Q: What chemical problem does this site on a Cyanophyceae lysozyme pose?

A: Its helices mix exposed hydrocarbon with acidic and basic side chains, so a minibinder has to cover greasy surface while accommodating the charges around it. The structures and outcomes here are all computed predictions, with no binding measurements behind them.

Q: The target sequence is: MGYGHTGTVKSGMKITEAQAEQRLKRELKKFEIAVENALKTSVNDNQFSALVSFTFNLGSDNLRRSTLLQLLNNGKTQQAADEFLKWNQAGRQVLKGLTFRRQAERALFLGEDWRPFRDDNG

The starting binder, our first parent, is: MLSPEERAELRRQDREAEEFARRMRRRSRQARLGLVSLILQGPPPPDLSAEEIERRAYAIVDRVDALAR

Modelled complex:
Amino acid sequence: MGYGHTGTVKSGMKITEAQAEQRLKRELKKFEIAVENALKTSVNDNQFSALVSFTFNLGSDNLRRSTLLQLLNNGKTQQAADEFLKWNQAGRQVLKGLTFRRQAERALFLGEDWRPFRDDNG
Amino acid sequence: MLSPEERAELRRQDREAEEFARRMRRRSRQARLGLVSLILQGPPPPDLSAEEIERRAYAIVDRVDALAR
């Protein structure tokens, strides 16, 4: 079972923790390249990492069409940070888990503490 | 005995692990932990508990740091 994106994992397949980690490394590289290709400006490692998480979860097409990317590529970094919060729906419903993830991504983007915004479905 | 294809695949995996480590080492530890933790969280509902996500994230990040020594 893969990690958190439109997956290639087939129904009924089980994989070890090591196999899941190797798949994560490969998939993560794919989305890092997608973010690098979309950027027209320099970003710091926190900003880059937040964009990779966003793109991993929502896909490269959503990144490319986002106001977030437009603002960031035009140097409007604080405004771009707030755009993360708008991407919290599945279909037509706002999902708490997506809202938490977008809040954590915004915090990471800004170099702030992202831990308070995790989804702890305990 | 490994076939030529099997040896090629192992070399590819080693390259991928090294590239991953290099890219992750450019990030601060906080950024590495944040990224990996968020990726492991997945879509709602998450497949893993928050505790298991944290454990796996630290393990991945700590392995990158160990290679830097």

What does I39D/Q41N do? In binder helix 2, I39 rests against target L24, L28 and F56, while Q41 only grazes the target.

A: It is strongly disfavored by the calculation, and no reliable pose emerges. Burying aspartate against a hydrophobic patch is probably costly, though the two mutations are not separated.

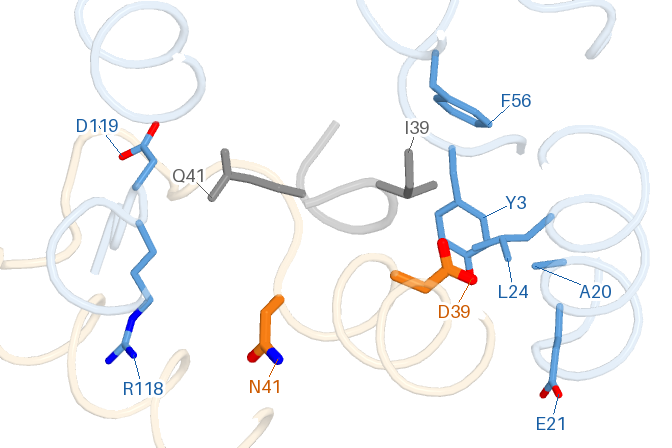
I39D/Q41N laid onto the parent's pose near target L24, F56 and R118, with old side chains gray, new ones orange and target residues blue. The close-ups each come from a single predicted structure, whose polar contacts are dashed; the text goes by what most predictions agree on, which may be fewer bonds.

Q: What about A31V/L33N, in the same helix? A31 touches target D45 and N46, and L33 brushes target W114.

A: The modelled interface deteriorates sharply, leaving the binder's placement uncertain. Valine may crowd its neighbors, or asparagine may weaken the helix.

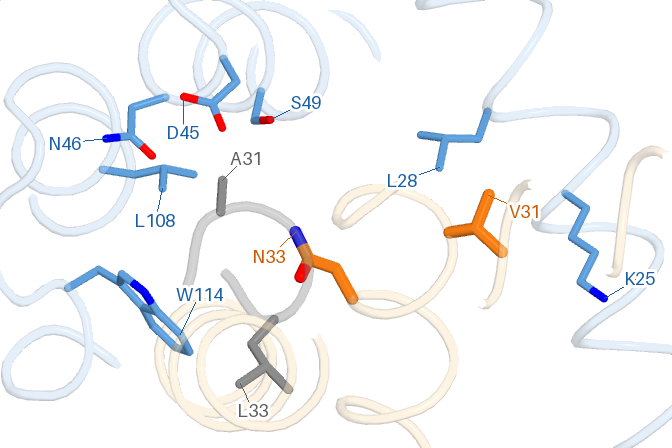
A31V/L33N laid onto the parent's pose, with target D45, N46 and W114.

Q: And P46Y, at a binder loop position with no lasting target contact?

A: It is predicted to be neutral, so the parent stays. Tyrosine finds no steady partner either.

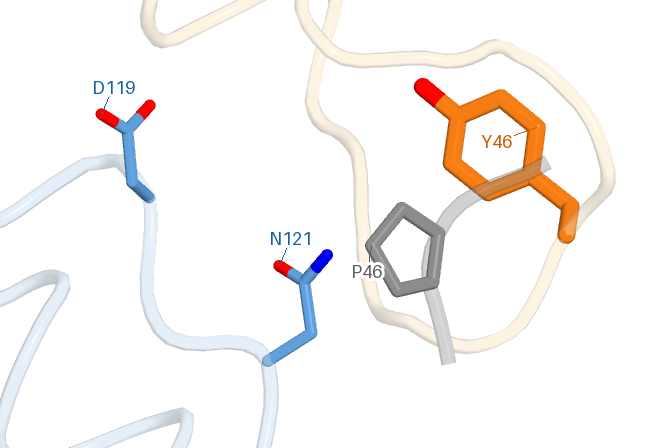
P46Y with target D119 and N121.

Q: In binder helix 1, E16 hydrogen-bonds to target Q22 and forms a salt bridge with target R26. How does E16V fare?

A: Computed binding goes up, and this becomes the parent. Valine lies against target K25 and R26, whose long carbon stems can serve as hydrophobic surface. The backbone of binder G42 also gains a hydrogen bond to target R101, so the benefit may not be wholly local.

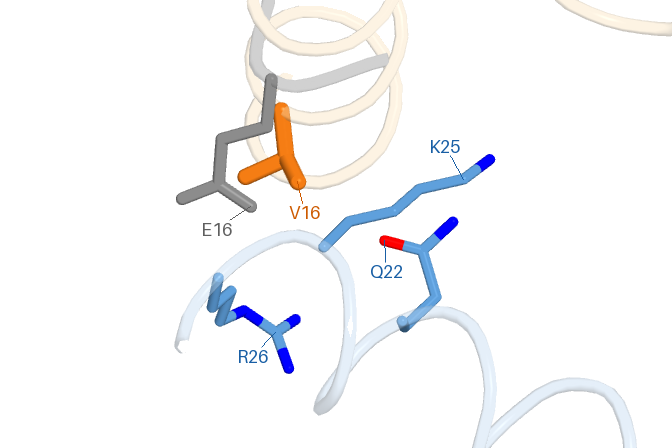
E16V with target Q22, K25 and R26.

Q: What happens with L40Y? This helix 2 leucine contacts target Y3.

A: The calculation disfavors it. Tyrosine only skims target L24, and hydrogen bonds from binder R27 to target S49 and binder R56 to target Y3 disappear. The ring may fit poorly here.

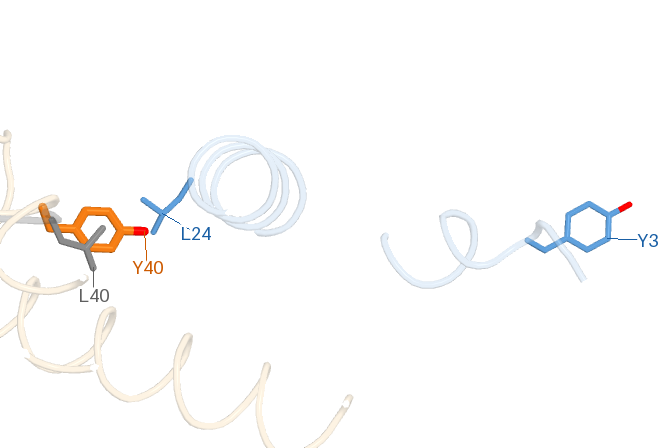
L40Y with target Y3 and L24.

Q: What does I39Y do at the patch of target L24, L28 and F56?

A: The modelled interface improves, and Y39 is carried forward. The pose shifts, with tyrosine touching target R23, L24 and F56 and hydrogen-bonding to target R23, E27 and the L24 backbone. It plausibly suits this spot because the ring covers hydrocarbon while the hydroxyl reaches polar partners.

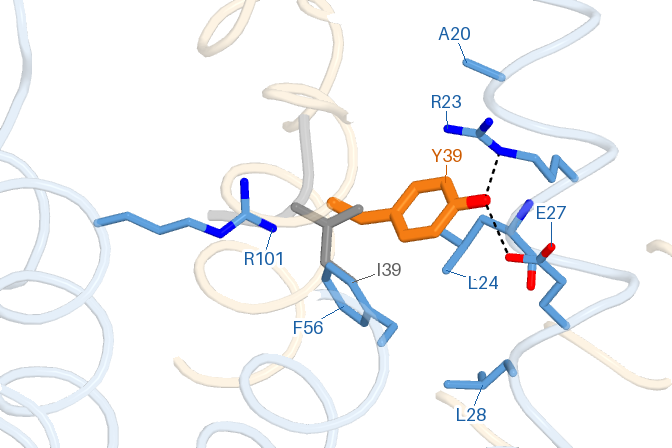
I39Y with target R23, L24, E27 and F56.

Q: Next is Y39R/P43H, replacing that tyrosine and a loop proline whose backbone hydrogen-bonds to target R23.

A: The pair is predicted to be highly damaging. The binder shifts again, arginine keeps only target F56, and histidine makes no steady contact. Losing the tyrosine's interactions or the proline's rigidity could each contribute.

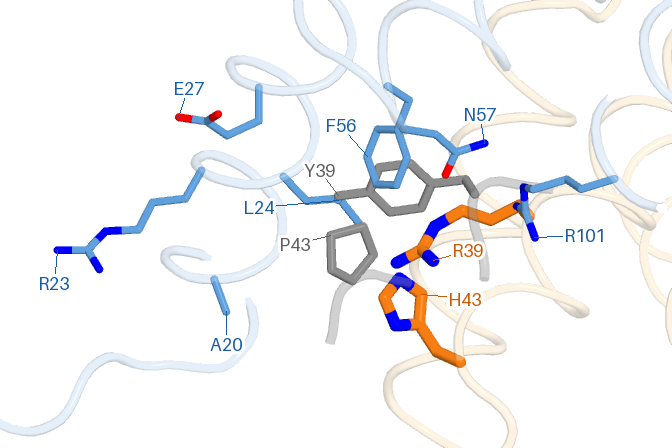
Y39R/P43H with target R23, L24, E27 and F56.

Q: And Y39E alone, replacing the ring that lies against target L24 and F56?

A: Computed binding drops steeply, and the model cannot settle on a pose. A carboxylate is probably ill suited to hydrophobic surface, especially near target E27.

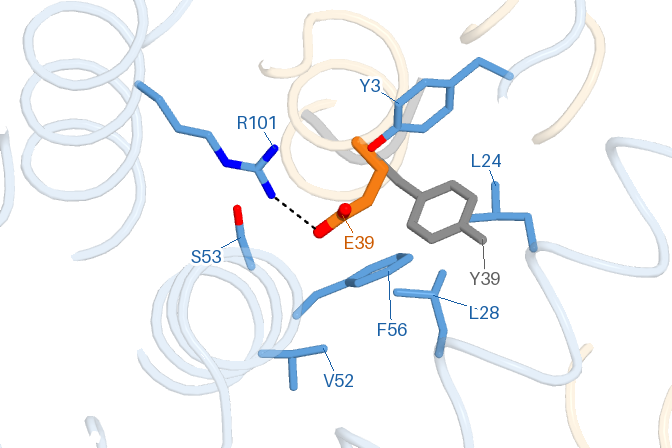
Y39E with target L24, L28 and F56.

Q: In binder helix 3, Y58 makes only glancing contact with target R115. What of Y58E?

A: It is predicted to be deleterious. Glutamate has no steady target contact, and contacts elsewhere are both gained and lost, offering no clear explanation.

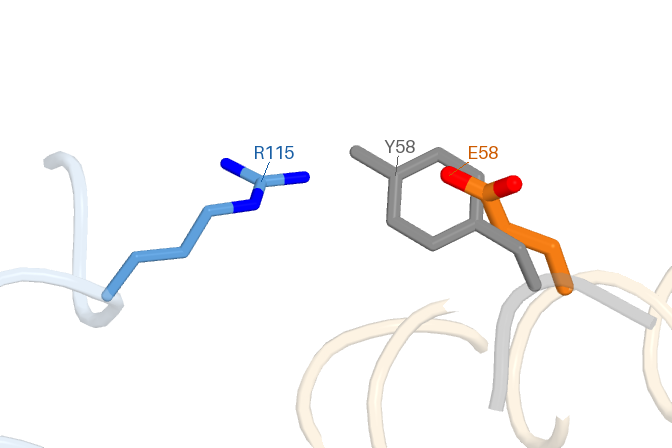
Y58E with target R115.

Q: On that same helix, R56 forms a salt bridge with target E17. How does R56K compare?

A: It is predicted to be tolerated, without an advantage, so arginine stays. Lysine pairs with both target E17 and E21, suggesting that either long cation can serve.

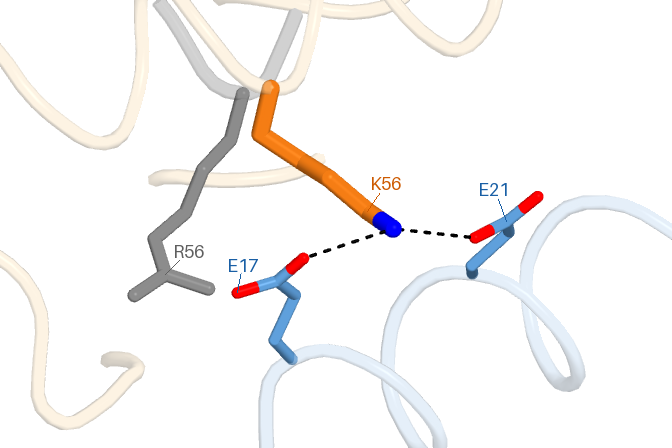
R56K with target E17 and E21.

Q: A17, in binder helix 1, has no stable target contact. What does A17N do?

A: This variant is favored by the calculation and becomes the parent. Asparagine hydrogen-bonds to target Q22 and K25, and binder Q13 and V16 gain contact with target Q22. The amide seems to reach polar groups that alanine cannot use.

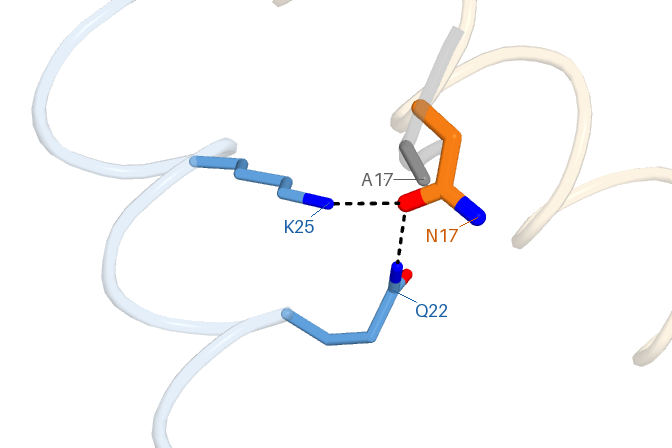
A17N with target Q22 and K25.

Q: How does Y39E fare in this parent, where tyrosine touches target L24, E27, L28 and F56 and hydrogen-bonds to E27?

A: The modelled interface again deteriorates badly. This time glutamate sits against target L24, L28 and F56 and forms a salt bridge with target R101. That pairing apparently cannot repay the cost of burying a charge and losing the ring.

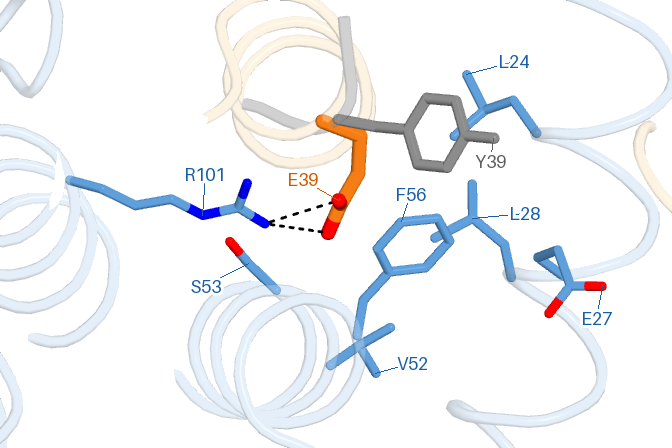
Y39E with target L24, L28, F56 and R101.

Q: What about E19K? This helix 1 glutamate forms a salt bridge with target K29.

A: It is predicted to be severely deleterious. Lysine puts a positive charge beside target K29, probably turning attraction into repulsion.

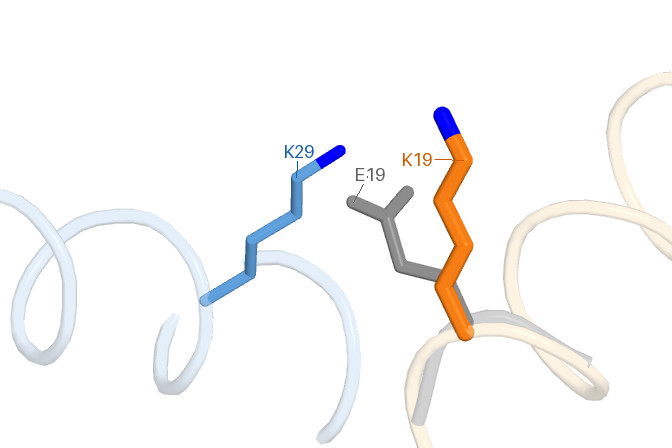
E19K with target K29.

Q: And L40Y in the current parent, where leucine contacts target L24?

A: Computed binding goes down. Tyrosine still touches target L24, but binder Q13 and V16 lose target Q22, despite gains elsewhere. As before, the bulkier ring may disturb how the binder sits.

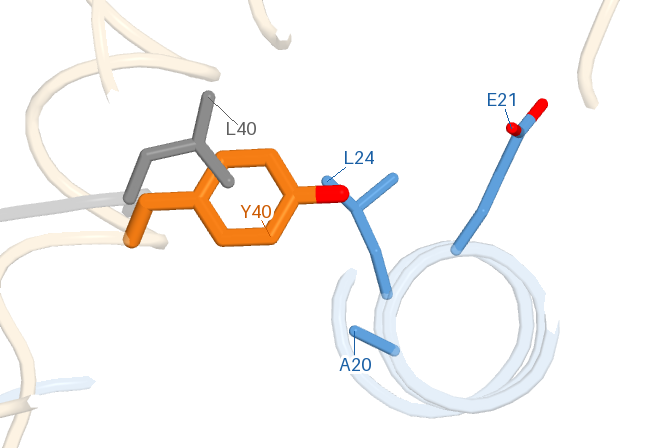
L40Y with target A20, E21 and L24.

Q: V16 now nestles against target Q22, K25 and R26. What does V16S do?

A: The calculation strongly disfavors it. Serine hardly reaches target Q22 and K25 and loses R26. It probably offers too little surface for packing, with no charge pair to compensate.

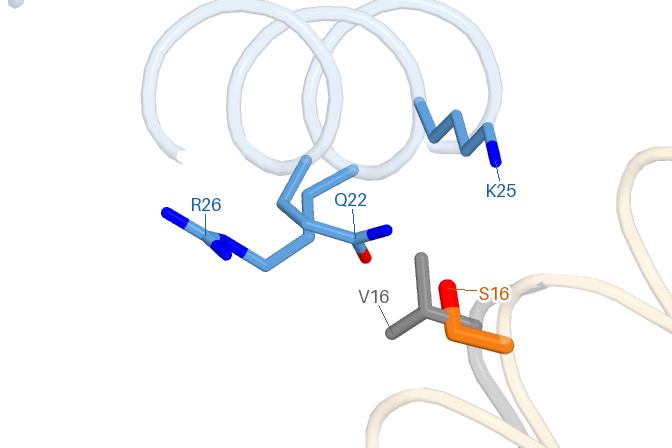
V16S with target Q22, K25 and R26.

Q: Consider F20R/R23K in binder helix 1. F20 lies against target L24 and K25, and binder R23 forms salt bridges with target E32 and E36.

A: Predicted damage is large, with no dependable pose. Arginine at 20 would replace a hydrophobic ring with a cation near target K25, while lysine at 23 may bridge two acids less well. Their shares are unknown.

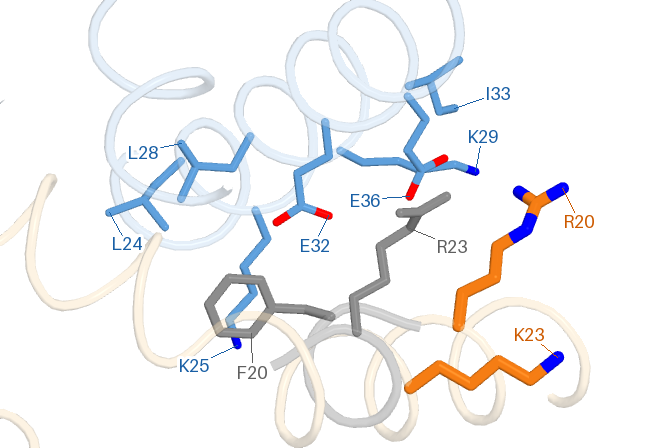
F20R/R23K laid onto the parent's pose, with target L24, K25, E32 and E36.

Q: What about R23H/R27Y? Both binder arginines pair with target E32. Binder R23 also pairs with target E36, and loop residue R27 touches target D45 and F48.

A: Computed binding falls a long way. Both new residues hydrogen-bond to target E32, and tyrosine keeps the D45 and F48 contacts, but the salt bridges are gone. Neutral hydrogen bonds seem a poor substitute at this acidic patch.

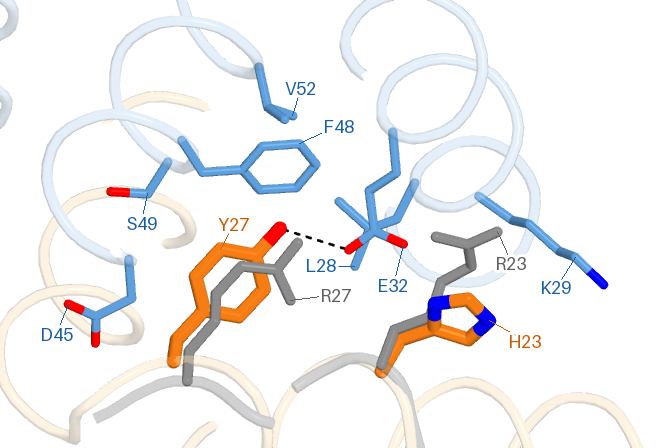
R23H/R27Y with target E32, D45, F48 and S49.

Q: And R56N, replacing the binder arginine paired with target E17?

A: The modelled interface deteriorates. Asparagine makes no lasting contact. Since lysine is tolerated, the missing ingredients are probably reach and positive charge.

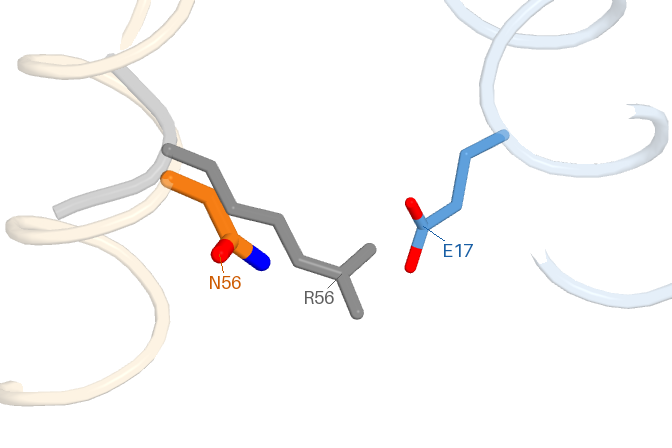
R56N with target E17.

Q: What does V16E/Q41E do? V16 contacts target Q22, K25 and R26, and Q41 only grazes target R101.

A: The combination is predicted to be beneficial and is kept. E16 regains its hydrogen bond to target Q22 and salt bridge with target R26, E41 rests against target R118, and binder E9 also pairs with R26. Acids plausibly suit these basic surroundings, but neither mutation can take the credit alone. Valine is favored in the earlier comparison, so either E41 drives the gain or the preference at 16 depends on the other changes.

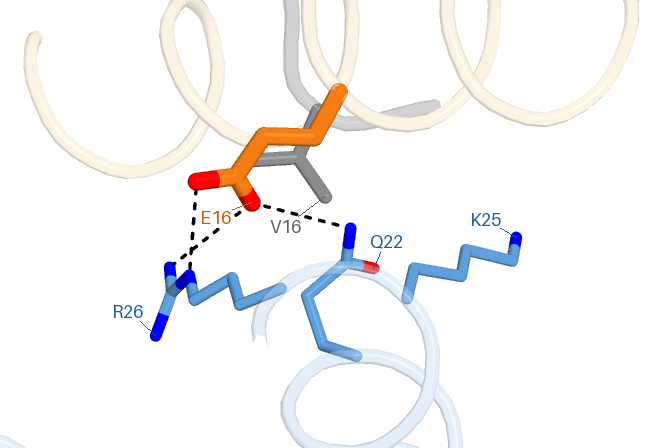
V16E/Q41E with target Q22, K25 and R26.

Q: Which design comes out best overall?

A: That last variant, which carries A17N/I39Y/Q41E, with position 16 back at its original glutamate. Its modelled interface is confident and greatly improved over the start.

Its sequence is: MLSPEERAELRRQDRENEEFARRMRRRSRQARLGLVSLYLEGPPPPDLSAEEIERRAYAIVDRVDALAR

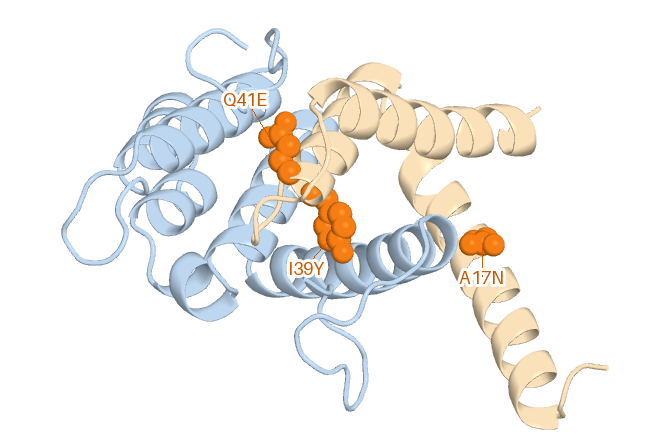
The final complex, with the target pale blue, the binder pale orange and side chains that differ from the start as orange spheres.

Q: What does this target want from a binder?

A: The predictions favor a hydrophobic center with matched polar groups around it. Tyrosine at binder position 39 covers target L24, L28 and F56 and hydrogen-bonds to target E27. Binder F20, L35, L38 and L40 extend the packing, although only L40 is varied alone, and there leucine is favored over tyrosine.

Along helix 1, the predictions favor asparagine at 17 for target Q22 and K25, glutamate at 19 for target K29, and valine or glutamate at 16 to engage target R26. Glutamate at 41 is supported only together with E16. The target's acids call for long cations: arginines at binder 23 and 27 for target E32 and E36, and arginine or lysine at 56 for target E17.

The calculations argue against charge at binder 39, lysine at 19, serine at 16, glutamate at 58, and trading the salt bridges at 23, 27 and 56 for neutral side chains.